User: The target is the acyl carrier protein from Nocardia cyriacigeorgica.
Target sequence: MRVAQSAPVPAHGRLAGVPEAQRGEIVLDMVRAQAAAVLGHDSGEDIRPDQRFDEIGFDSLGGVEFRNRLSKTTGVQLPSTLLFDHPTPAAVAALVLAKLAPP
Starting nanobody sequence: QVQLAESGGGLVQAGGSLRLSCAASGRGFSTYDMGWFRQAPGKERDFVAGISRGGGMTYYADSVKGRFTITRDNYKNTLYLQMDSLKPEDTAVYYCKGPDHDSGGTRLDPVWGQGTLVTVSS

This is the structural model for those sequences.
């Protein structure tokens, strides 16, 4: 089991001062980074926003780990159906961004 | 365009097993995710299990994890749900869900089957 580094920066901290129009890119980069971590990659550069998780090497356990990591990193509660309803990084990022936005 | 027909429901004793089938017609079975949902009388339709279009990822509601197994056969254009260790709480009409996005990712209204009734007696 890999030892976690120091606590990840919460999503709202990384969005401080960022215009709303640009927040989506930051959230997408966070999503891609977490997907890469699950796959054992060094960075999210190879994780395209429209690639399906089931086509880039995730299995069911990887999907659970990804949801748990992303929920912890963003502070957002994510549903058990996350990757079924939102099968690409772009779709997940849209959900996370919506949950971080004020009403 | 896509039509779904569930079968395999019935009456079973608690602890028993059933296997549901969902036959799909129309084009492109291997190109869309599928799932099973269920609806008890007076309740909302709840997620049961899902499977990716290539079959590499499966998803389960916590209430069925370890008891139910979703599979698909892209040769037969058929989705399956194996239900083991059935409980009275599993009593519901079970629905097969097909595409809710086209190949470009555009949302569509979901395609549903007509449902198959599963009754689990104590």
């Amino acid at each position: 089991m890999r030892v976690a580094q120091s606590a990840p920066v919460p999503a709202h901290g990384r969005l401080a001062g960022v215009p709303e129009a640009q927040r989506g890119e930051i959230v997408l980069d966070m999503v891609r980074a977490q997907a890469a971590a699950v796959l054992g990659h060094d960075s999210g550069e190879d994780i395209r926003p429209d690639q399906r998780f089931d086509e880039i090497g995730f299995d069911s356990l990887g999907g659970v780990e990804f949801r748990n990591r992303l929920s912890k990193t963003t502070g957002v509660q994510l549903p058990s159906t996350l990757l079924f309803d939102h099968p690409t990084p772009a779709a997940v990022a849209a959900l996370v961004l919506a949950k971080l936005a004020p009403p | 365009q896509v039509q779904l027909a569930e079968s395999g429901g019935g009456l079973v004793q608690a602890g028993g097993s059933l296997r549901l089938s969902c036959a799909a017609s129309g084009r492109g079975f291997s190109t869309y995710d599928m799932g099973w949902f269920r609806q008890a009388p007076g309740k909302e339709r709840d997620f049961v299990a899902g499977i990716s279009r290539g079959g590499g990822m499966t998803y389960y509601a916590d209430s069925v994890k370890g008891r139910f197994t979703i599979t698909r056969d892209n040769y037969k254009n058929t989705l399956y749900l194996q239900m083991d260790s059935l409980k009275p709480e599993d009593t519901a009409v079970y629905y097969c869900k097909g595409p809710d996005h086209d190949s470009g990712g555009t949302r569509l209204d979901p395609v549903w089957g007509q449902g198959t009734l599963v009754t689990v007696s104590s």
The structures and the binding outcomes discussed here are all computed, not measured, and could be wrong.

User: Take glycine 50 to arginine together with threonine 58 to aspartate. Does this design hold on to the target more tightly?

Reply: Counting residues straight along each chain, both positions are in the nanobody's CDR2. Gly50 just grazes the target's Phe84, while Thr58 hydrogen-bonds with the target's Ser60, including through its own backbone. Seemingly not; the predicted grip loosens, and the starting sequence stays the current lead. The model finds no reliable placement for either new residue. A large charged side chain may sit poorly beside Phe84, but the pair can't be untangled.

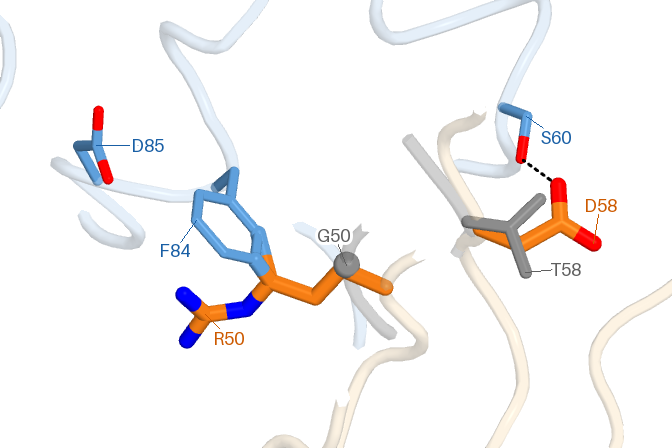
Threonine 58 to aspartate and glycine 50 to arginine, with the old side chains in gray, the new ones in orange and the target's Ser60, Phe84 and Asp85 in blue. Here and below, any dashes link polar atoms that lie close in one sampled model; the text follows the consensus of the predictions, so the two can differ.

User: Next, tyrosine 59 to phenylalanine with lysine 97 to leucine. How do these substitutions alter the interaction?

Reply: Tyr59, in CDR2, packs against the target's Leu83 and Phe84. Lys97, in CDR3, has only marginal contact with Phe84. The interaction is greatly enhanced, according to the prediction, so Phe59 and Leu97 both carry forward in the current lead. Phe59 keeps the same two neighbors, and the binder's Met57 now reaches Leu83 as well, though its Phe37 lets go of Phe84 and Leu97 has no lasting contact. Losing tyrosine's polar hydroxyl may suit this greasy patch, but the two substitutions aren't separated.

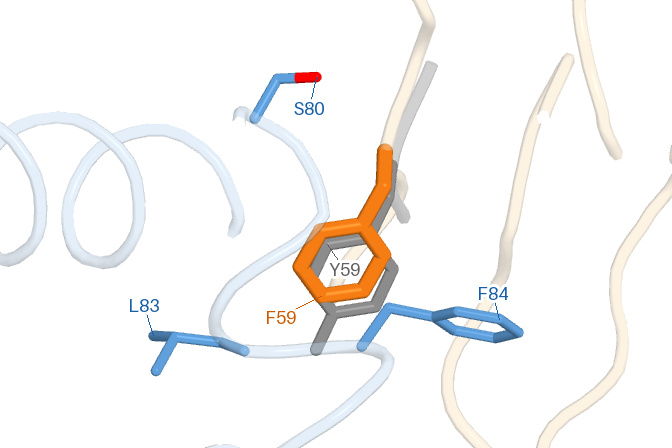
Tyrosine 59 to phenylalanine, with the target's Ser80, Leu83 and Phe84.

User: With arginine 53 to leucine, is binding tightened or loosened?

Reply: Arg53 is a CDR2 residue that forms a salt bridge with the target's Glu55. It also lies against the target's Arg52, a neighbor of like charge. Loosened, and by a wide margin, in the prediction; the current lead stands. Leu53 still lies against Arg52, and the binder's Ser52 gains a hydrogen bond to the target's Asp54, but the salt bridge is gone. Leucine has no charge to offer Glu55, which is the likely reason.

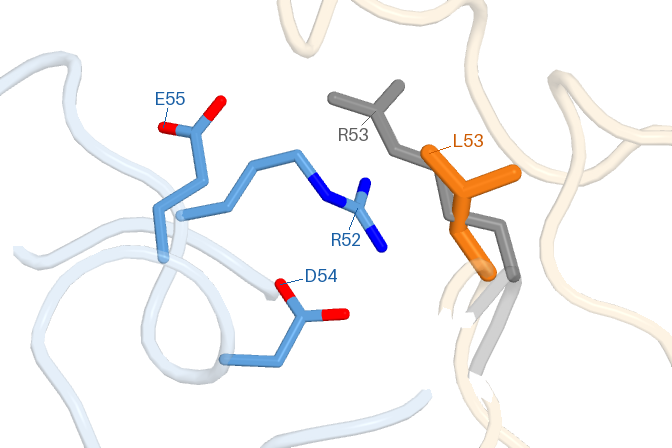
Arginine 53 to leucine, with the target's Arg52, Asp54 and Glu55.

User: I'm thinking about arginine 53 to tyrosine plus phenylalanine 59 to serine. Worth it?

Reply: Arg53 has its salt bridge to the target's Glu55, and Phe59 its packing on Leu83 and Phe84. Probably not; binding is predicted to fall sharply, and the current lead is kept. Neither new side chain settles into a trustworthy position. Tyrosine lacks arginine's positive charge, and serine is small and polar where an aromatic ring was, so either could plausibly do harm.

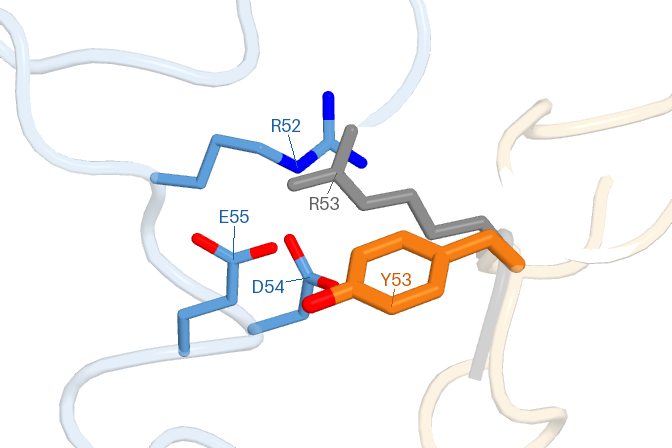
Arginine 53 to tyrosine, laid onto the current lead's pose, with the target's Arg52, Asp54 and Glu55.

User: Will aspartate 33 to serine, along with phenylalanine 59 back to tyrosine, let the binder engage the target more strongly?

Reply: Asp33, in CDR1, makes a salt bridge with the target's Arg52; Phe59 packs on Leu83 and Phe84. No, much less strongly, the model expects, so the current lead is unchanged. Both replacements are left without a dependable position. Serine can't supply the negative charge that pairs with Arg52, although this design alone doesn't show how much tyrosine contributes.

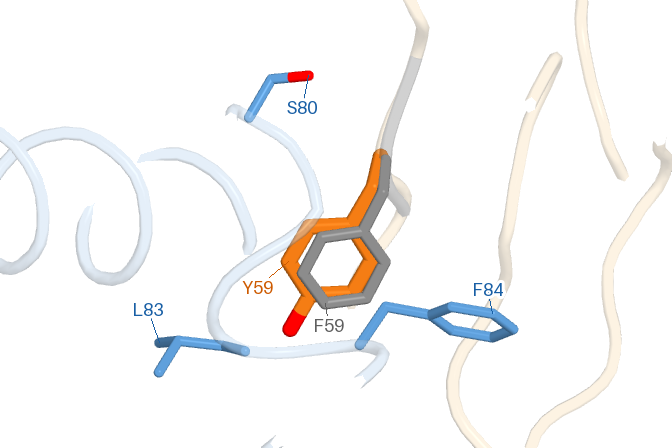
Phenylalanine 59 to tyrosine, laid onto the current lead's pose, with the target's Ser80, Leu83 and Phe84.

User: What about arginine 53 to lysine? Does that variant grip more tightly?

Reply: Here the old residue's salt bridge to the target's Glu55 and its contact with Arg52 are at stake, and lysine keeps the positive charge. Seemingly not; the predicted grip loosens, though less drastically than with leucine, and the current lead remains. Lys53 reproduces every listed contact, including the salt bridge, so the contacts don't explain the loss.

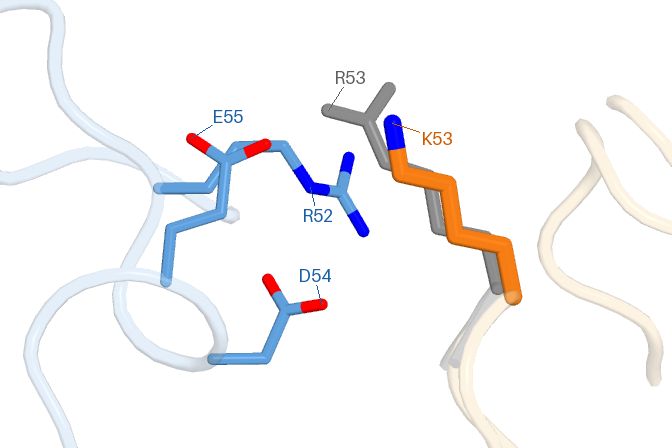
Arginine 53 to lysine, with the target's Arg52, Asp54 and Glu55.

User: How does phenylalanine 59 to tyrosine, paired with histidine 101 to phenylalanine, alter the interaction?

Reply: Phe59 packs on the target's Leu83 and Phe84. His101, in CDR3, lightly brushes Phe84, Asp85 and Pro87. The interaction is predicted to be severely diminished, and the current lead holds. Yet Tyr59 and Phe101 touch the same target residues as their predecessors. The contacts therefore leave the drop unexplained, and either substitution could be responsible.

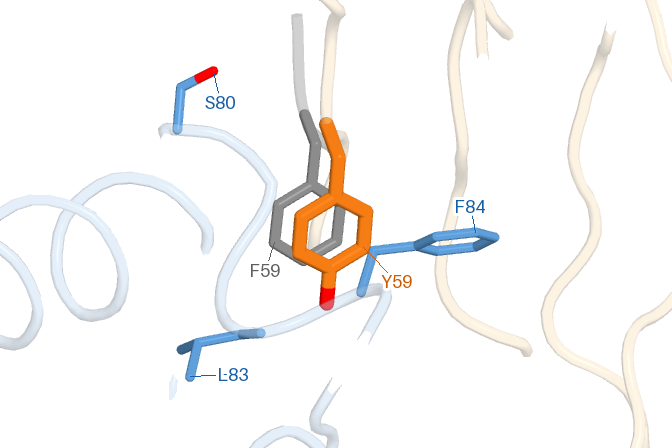
Phenylalanine 59 to tyrosine, with the target's Ser80, Leu83 and Phe84.

User: With aspartate 33 to glutamine and glycine 50 to valine, is binding tightened or loosened?

Reply: Asp33 is the salt-bridge partner of the target's Arg52, and Gly50 sits at the edge of Phe84. Loosened, and heavily, by the look of the prediction; the current lead stays put. The model can't place either residue with confidence. Glutamine is polar but uncharged, so it can't replace the salt bridge. Valine's added bulk may also matter.

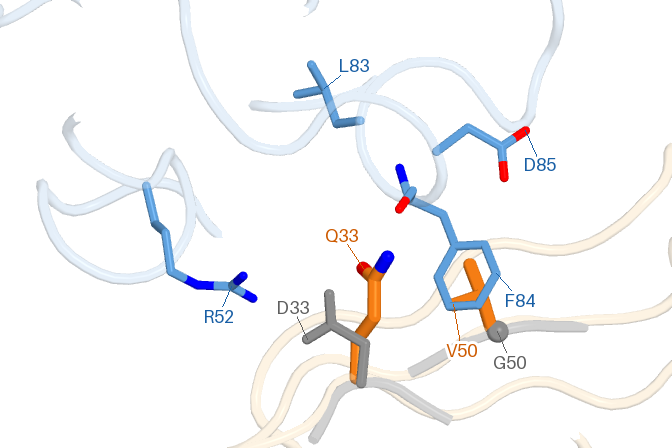
Aspartate 33 to glutamine and glycine 50 to valine, laid onto the current lead's pose, with the target's Arg52, Leu83, Phe84 and Asp85.

User: And aspartate 33 to serine by itself, is that worth it?

Reply: This isolates the residue that bridges to the target's Arg52. Probably not; a large fall in binding is predicted, and the current lead keeps Asp33. Ser33 has no well-defined place in the model. With nothing else changed, the loss belongs to this substitution, most likely because the negative charge facing Arg52 is missing.

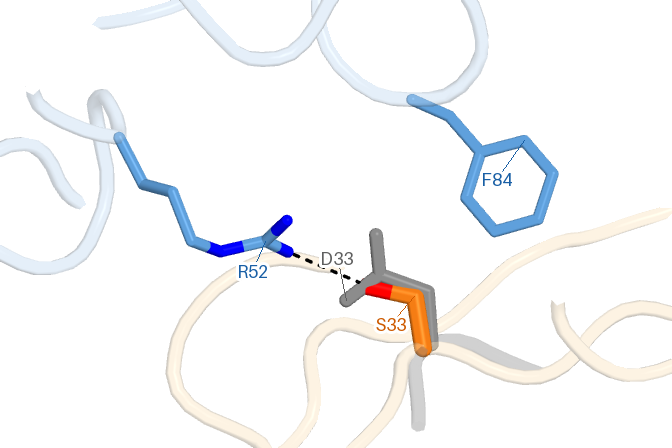
Aspartate 33 to serine, with the target's Arg52 and Phe84.

User: Will glycine 35 to leucine let the binder engage more strongly?

Reply: Gly35, in CDR1, makes only slight contact with the target's Phe84. No, far less strongly, by prediction, so the current lead is retained. Leu35 can't be positioned reliably. Glycine has no side chain, and leucine's extra bulk may simply not fit here.

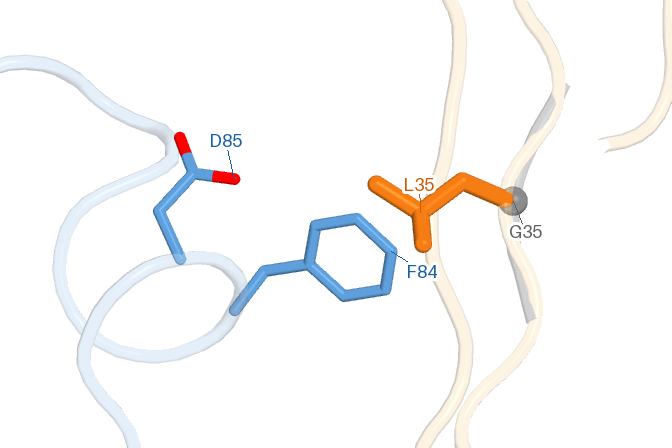
Glycine 35 to leucine, laid onto the current lead's pose, with the target's Phe84 and Asp85.

User: Does phenylalanine 59 to leucine hold on more tightly?

Reply: Phe59 packs its aromatic ring against the target's Leu83 and Phe84. Seemingly not; the modelled grip loosens a great deal, and the current lead keeps phenylalanine. The new residue's placement is uncertain. Leucine is also greasy, so the smaller, non-aromatic side chain is the likelier problem.

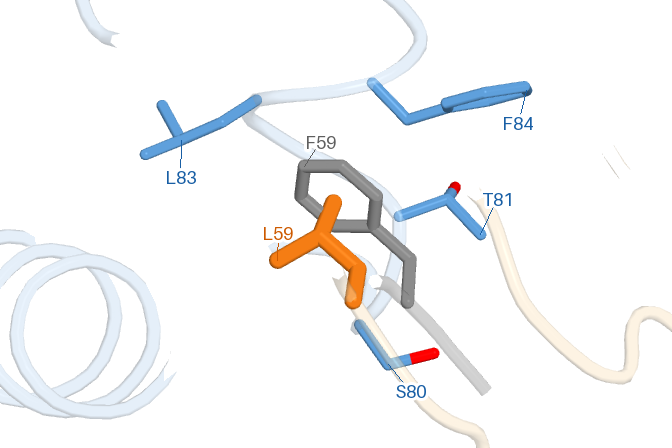
Phenylalanine 59 to leucine, with the target's Ser80, Thr81, Leu83 and Phe84.

User: How does proline 99 to glutamine alter the interaction?

Reply: Pro99 is in CDR3 and has no steady contact with the target. The interaction is enhanced, the prediction says, and Gln99 joins Phe59 and Leu97 in the current lead. Gln99 makes no steady contact either, so nothing at the interface accounts for the gain.

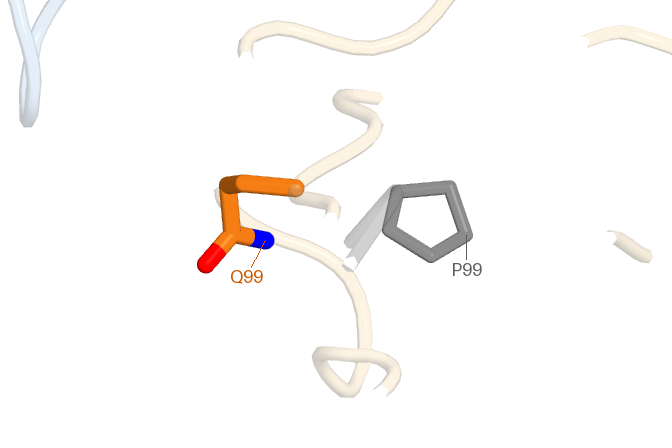
Proline 99 to glutamine, with no target residue close enough to be drawn.

User: With glutamine 99 in place, does phenylalanine 59 to leucine tighten or loosen binding?

Reply: Phe59 still packs on the target's Leu83 and Phe84 in this background. Loosened, again by a large predicted margin; the current lead is untouched. This time Leu59 is placed, against Thr81 and Phe84, but it leaves Leu83, and the binder's Phe47 loses its packing on Phe84. The smaller side chain probably fills this patch less well.

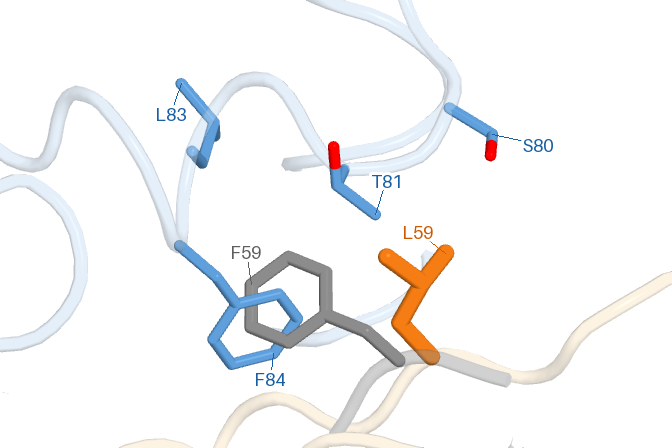
Phenylalanine 59 to leucine in the newer lead, with the target's Ser80, Thr81, Leu83 and Phe84.

User: I'm considering phenylalanine 59 to tryptophan with arginine 107 to serine. Worth it?

Reply: Phe59 has its packing on the target's Leu83 and Phe84, while Arg107, in CDR3, forms a salt bridge with Asp85. Probably, yes. A gain in binding is predicted, and Trp59 and Ser107 enter the current lead. Trp59 packs on the same two residues, whereas Ser107 only skims Asp85. Tryptophan's larger aromatic surface may outweigh the lost salt bridge, but the substitutions aren't tested apart.

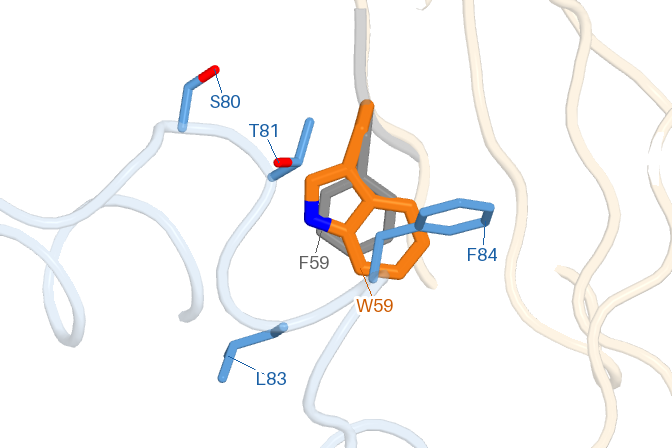
Phenylalanine 59 to tryptophan, with the target's Ser80, Thr81, Leu83 and Phe84.

User: Will aspartate 33 to serine, now with serine 107 to leucine, give stronger engagement?

Reply: Asp33 still bridges to the target's Arg52, and Ser107 has just a faint touch on Asp85. No, much less strongly, in the model's estimate; the current lead goes on unchanged. Neither new residue finds a credible position. Losing the charge opposite Arg52 is again a likely cause, while leucine 107's share is unknown.

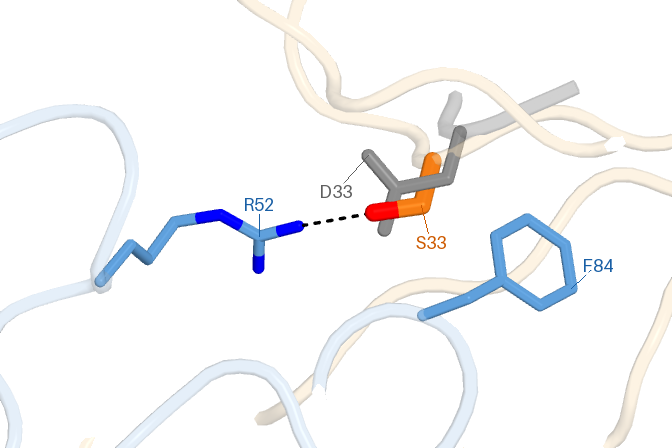
Aspartate 33 to serine in the newer lead, with the target's Arg52 and Phe84.

User: Does the design with methionine 57 to lysine and histidine 101 to lysine hold on more tightly?

Reply: Met57, in CDR2, packs on the target's Asp54, Phe58, Asp59 and Leu83, and His101 now packs on Pro87. Seemingly not; the grip is predicted to loosen greatly, leaving the current lead as it is. Both lysines lack a reliable placement. A charged chain probably suits Phe58 and Leu83 less well than methionine, though the two changes are tied together.

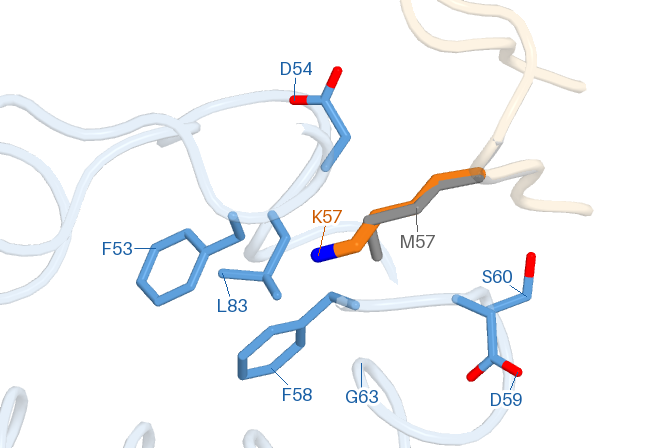
Methionine 57 to lysine, laid onto the current lead's pose, with the target's Phe53, Asp54, Phe58, Asp59, Ser60, Gly63 and Leu83.

User: How do serine 52 to aspartate and arginine 53 to proline alter the interaction?

Reply: Ser52, in CDR2, packs on the target's Asp54, and beside it Arg53 bridges to Glu55. The interaction is strongly diminished in the prediction, and the current lead survives intact. Neither replacement can be placed with any certainty. Aspartate brings negative charge toward Asp54, and proline removes the positive charge facing Glu55; both plausibly hurt.

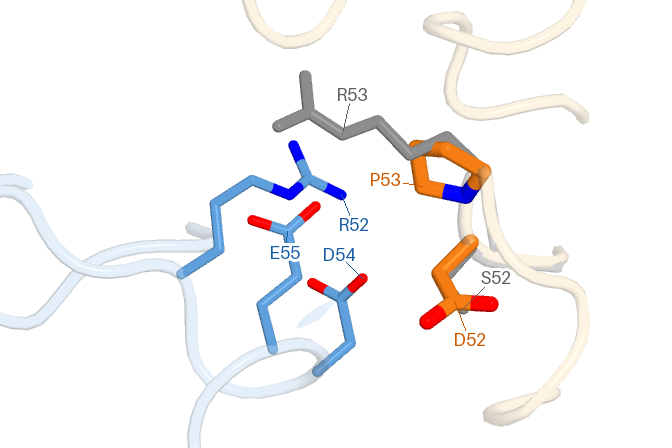
Arginine 53 to proline and serine 52 to aspartate, laid onto the current lead's pose, with the target's Arg52, Asp54 and Glu55.

User: With glycine 50 to phenylalanine and serine 103 to leucine, is binding tightened or loosened?

Reply: Gly50 remains at the margin of the target's Phe84, and Ser103, in CDR3, is barely within reach of Asp50. Loosened, by a large amount, as far as the model can tell; the current lead is kept. Both new side chains are poorly defined. Bulk at position 50 may be the trouble, but leucine 103 could contribute.

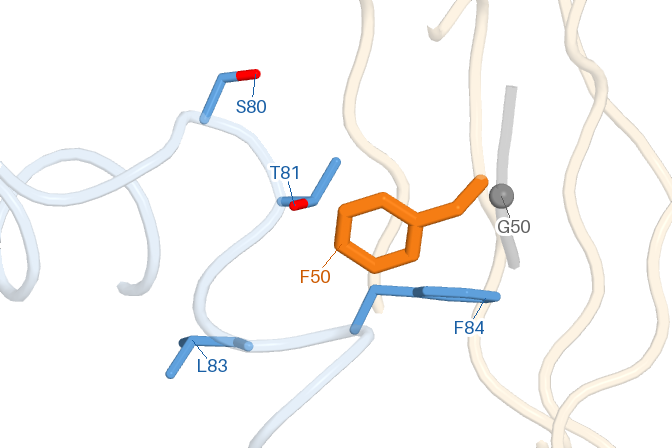
Glycine 50 to phenylalanine, with the target's Ser80, Thr81, Leu83 and Phe84.

User: Which design is the overall best, then?

Reply: The one carrying Trp59, Leu97, Gln99 and Ser107, which is predicted to bind far better than the starting nanobody.
Final nanobody sequence: QVQLAESGGGLVQAGGSLRLSCAASGRGFSTYDMGWFRQAPGKERDFVAGISRGGGMTWYADSVKGRFTITRDNYKNTLYLQMDSLKPEDTAVYYCLGQDHDSGGTSLDPVWGQGTLVTVSS

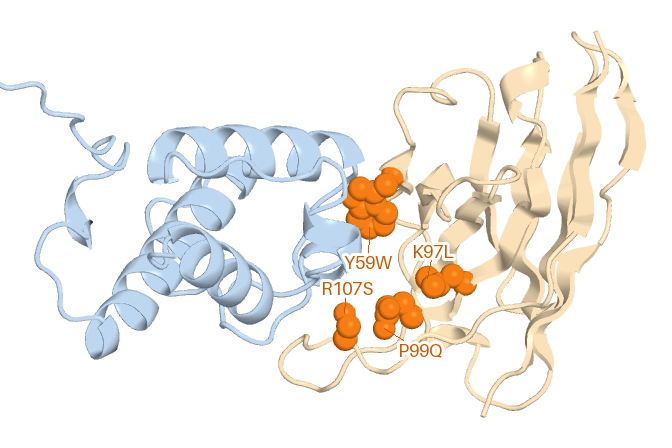
The whole final complex, with the target in pale blue, the binder in pale orange and the side chains that differ from the start as orange spheres.

User: So what does this target want from a binder?

Reply: The predictions favor matching its charges on one side and filling its greasy patch on the other. At position 33, keep a negative charge for the target's Arg52: serine alone costs a lot, and glutamine fares badly in a pair. At 53, keep arginine opposite Glu55. Leucine is much worse, and even lysine, with the same contacts, falls short.

Position 59 wants a large aromatic side chain against Leu83 and Phe84. Leucine fails twice on its own. Tryptophan and phenylalanine appear in the improved designs and tyrosine looks less favorable, but those comparisons always include a second change. Nearby, Phe47 packs on Thr81 and Phe84, and Met57 covers Phe58 and Leu83, where lysine looks unwise.

Thr58 is worth keeping for its hydrogen bonds to Ser60, and Ser52 for its contact with Asp54, though both are tested only in pairs. In CDR3, His101 packs on Pro87 and Gly104's backbone hydrogen-bonds to Thr88. Avoid bulk at Gly35, and probably at Gly50, where arginine, valine and phenylalanine all accompany losses. Finally, contacts aren't the whole story: glutamine 99 helps in the prediction without steadily touching the target.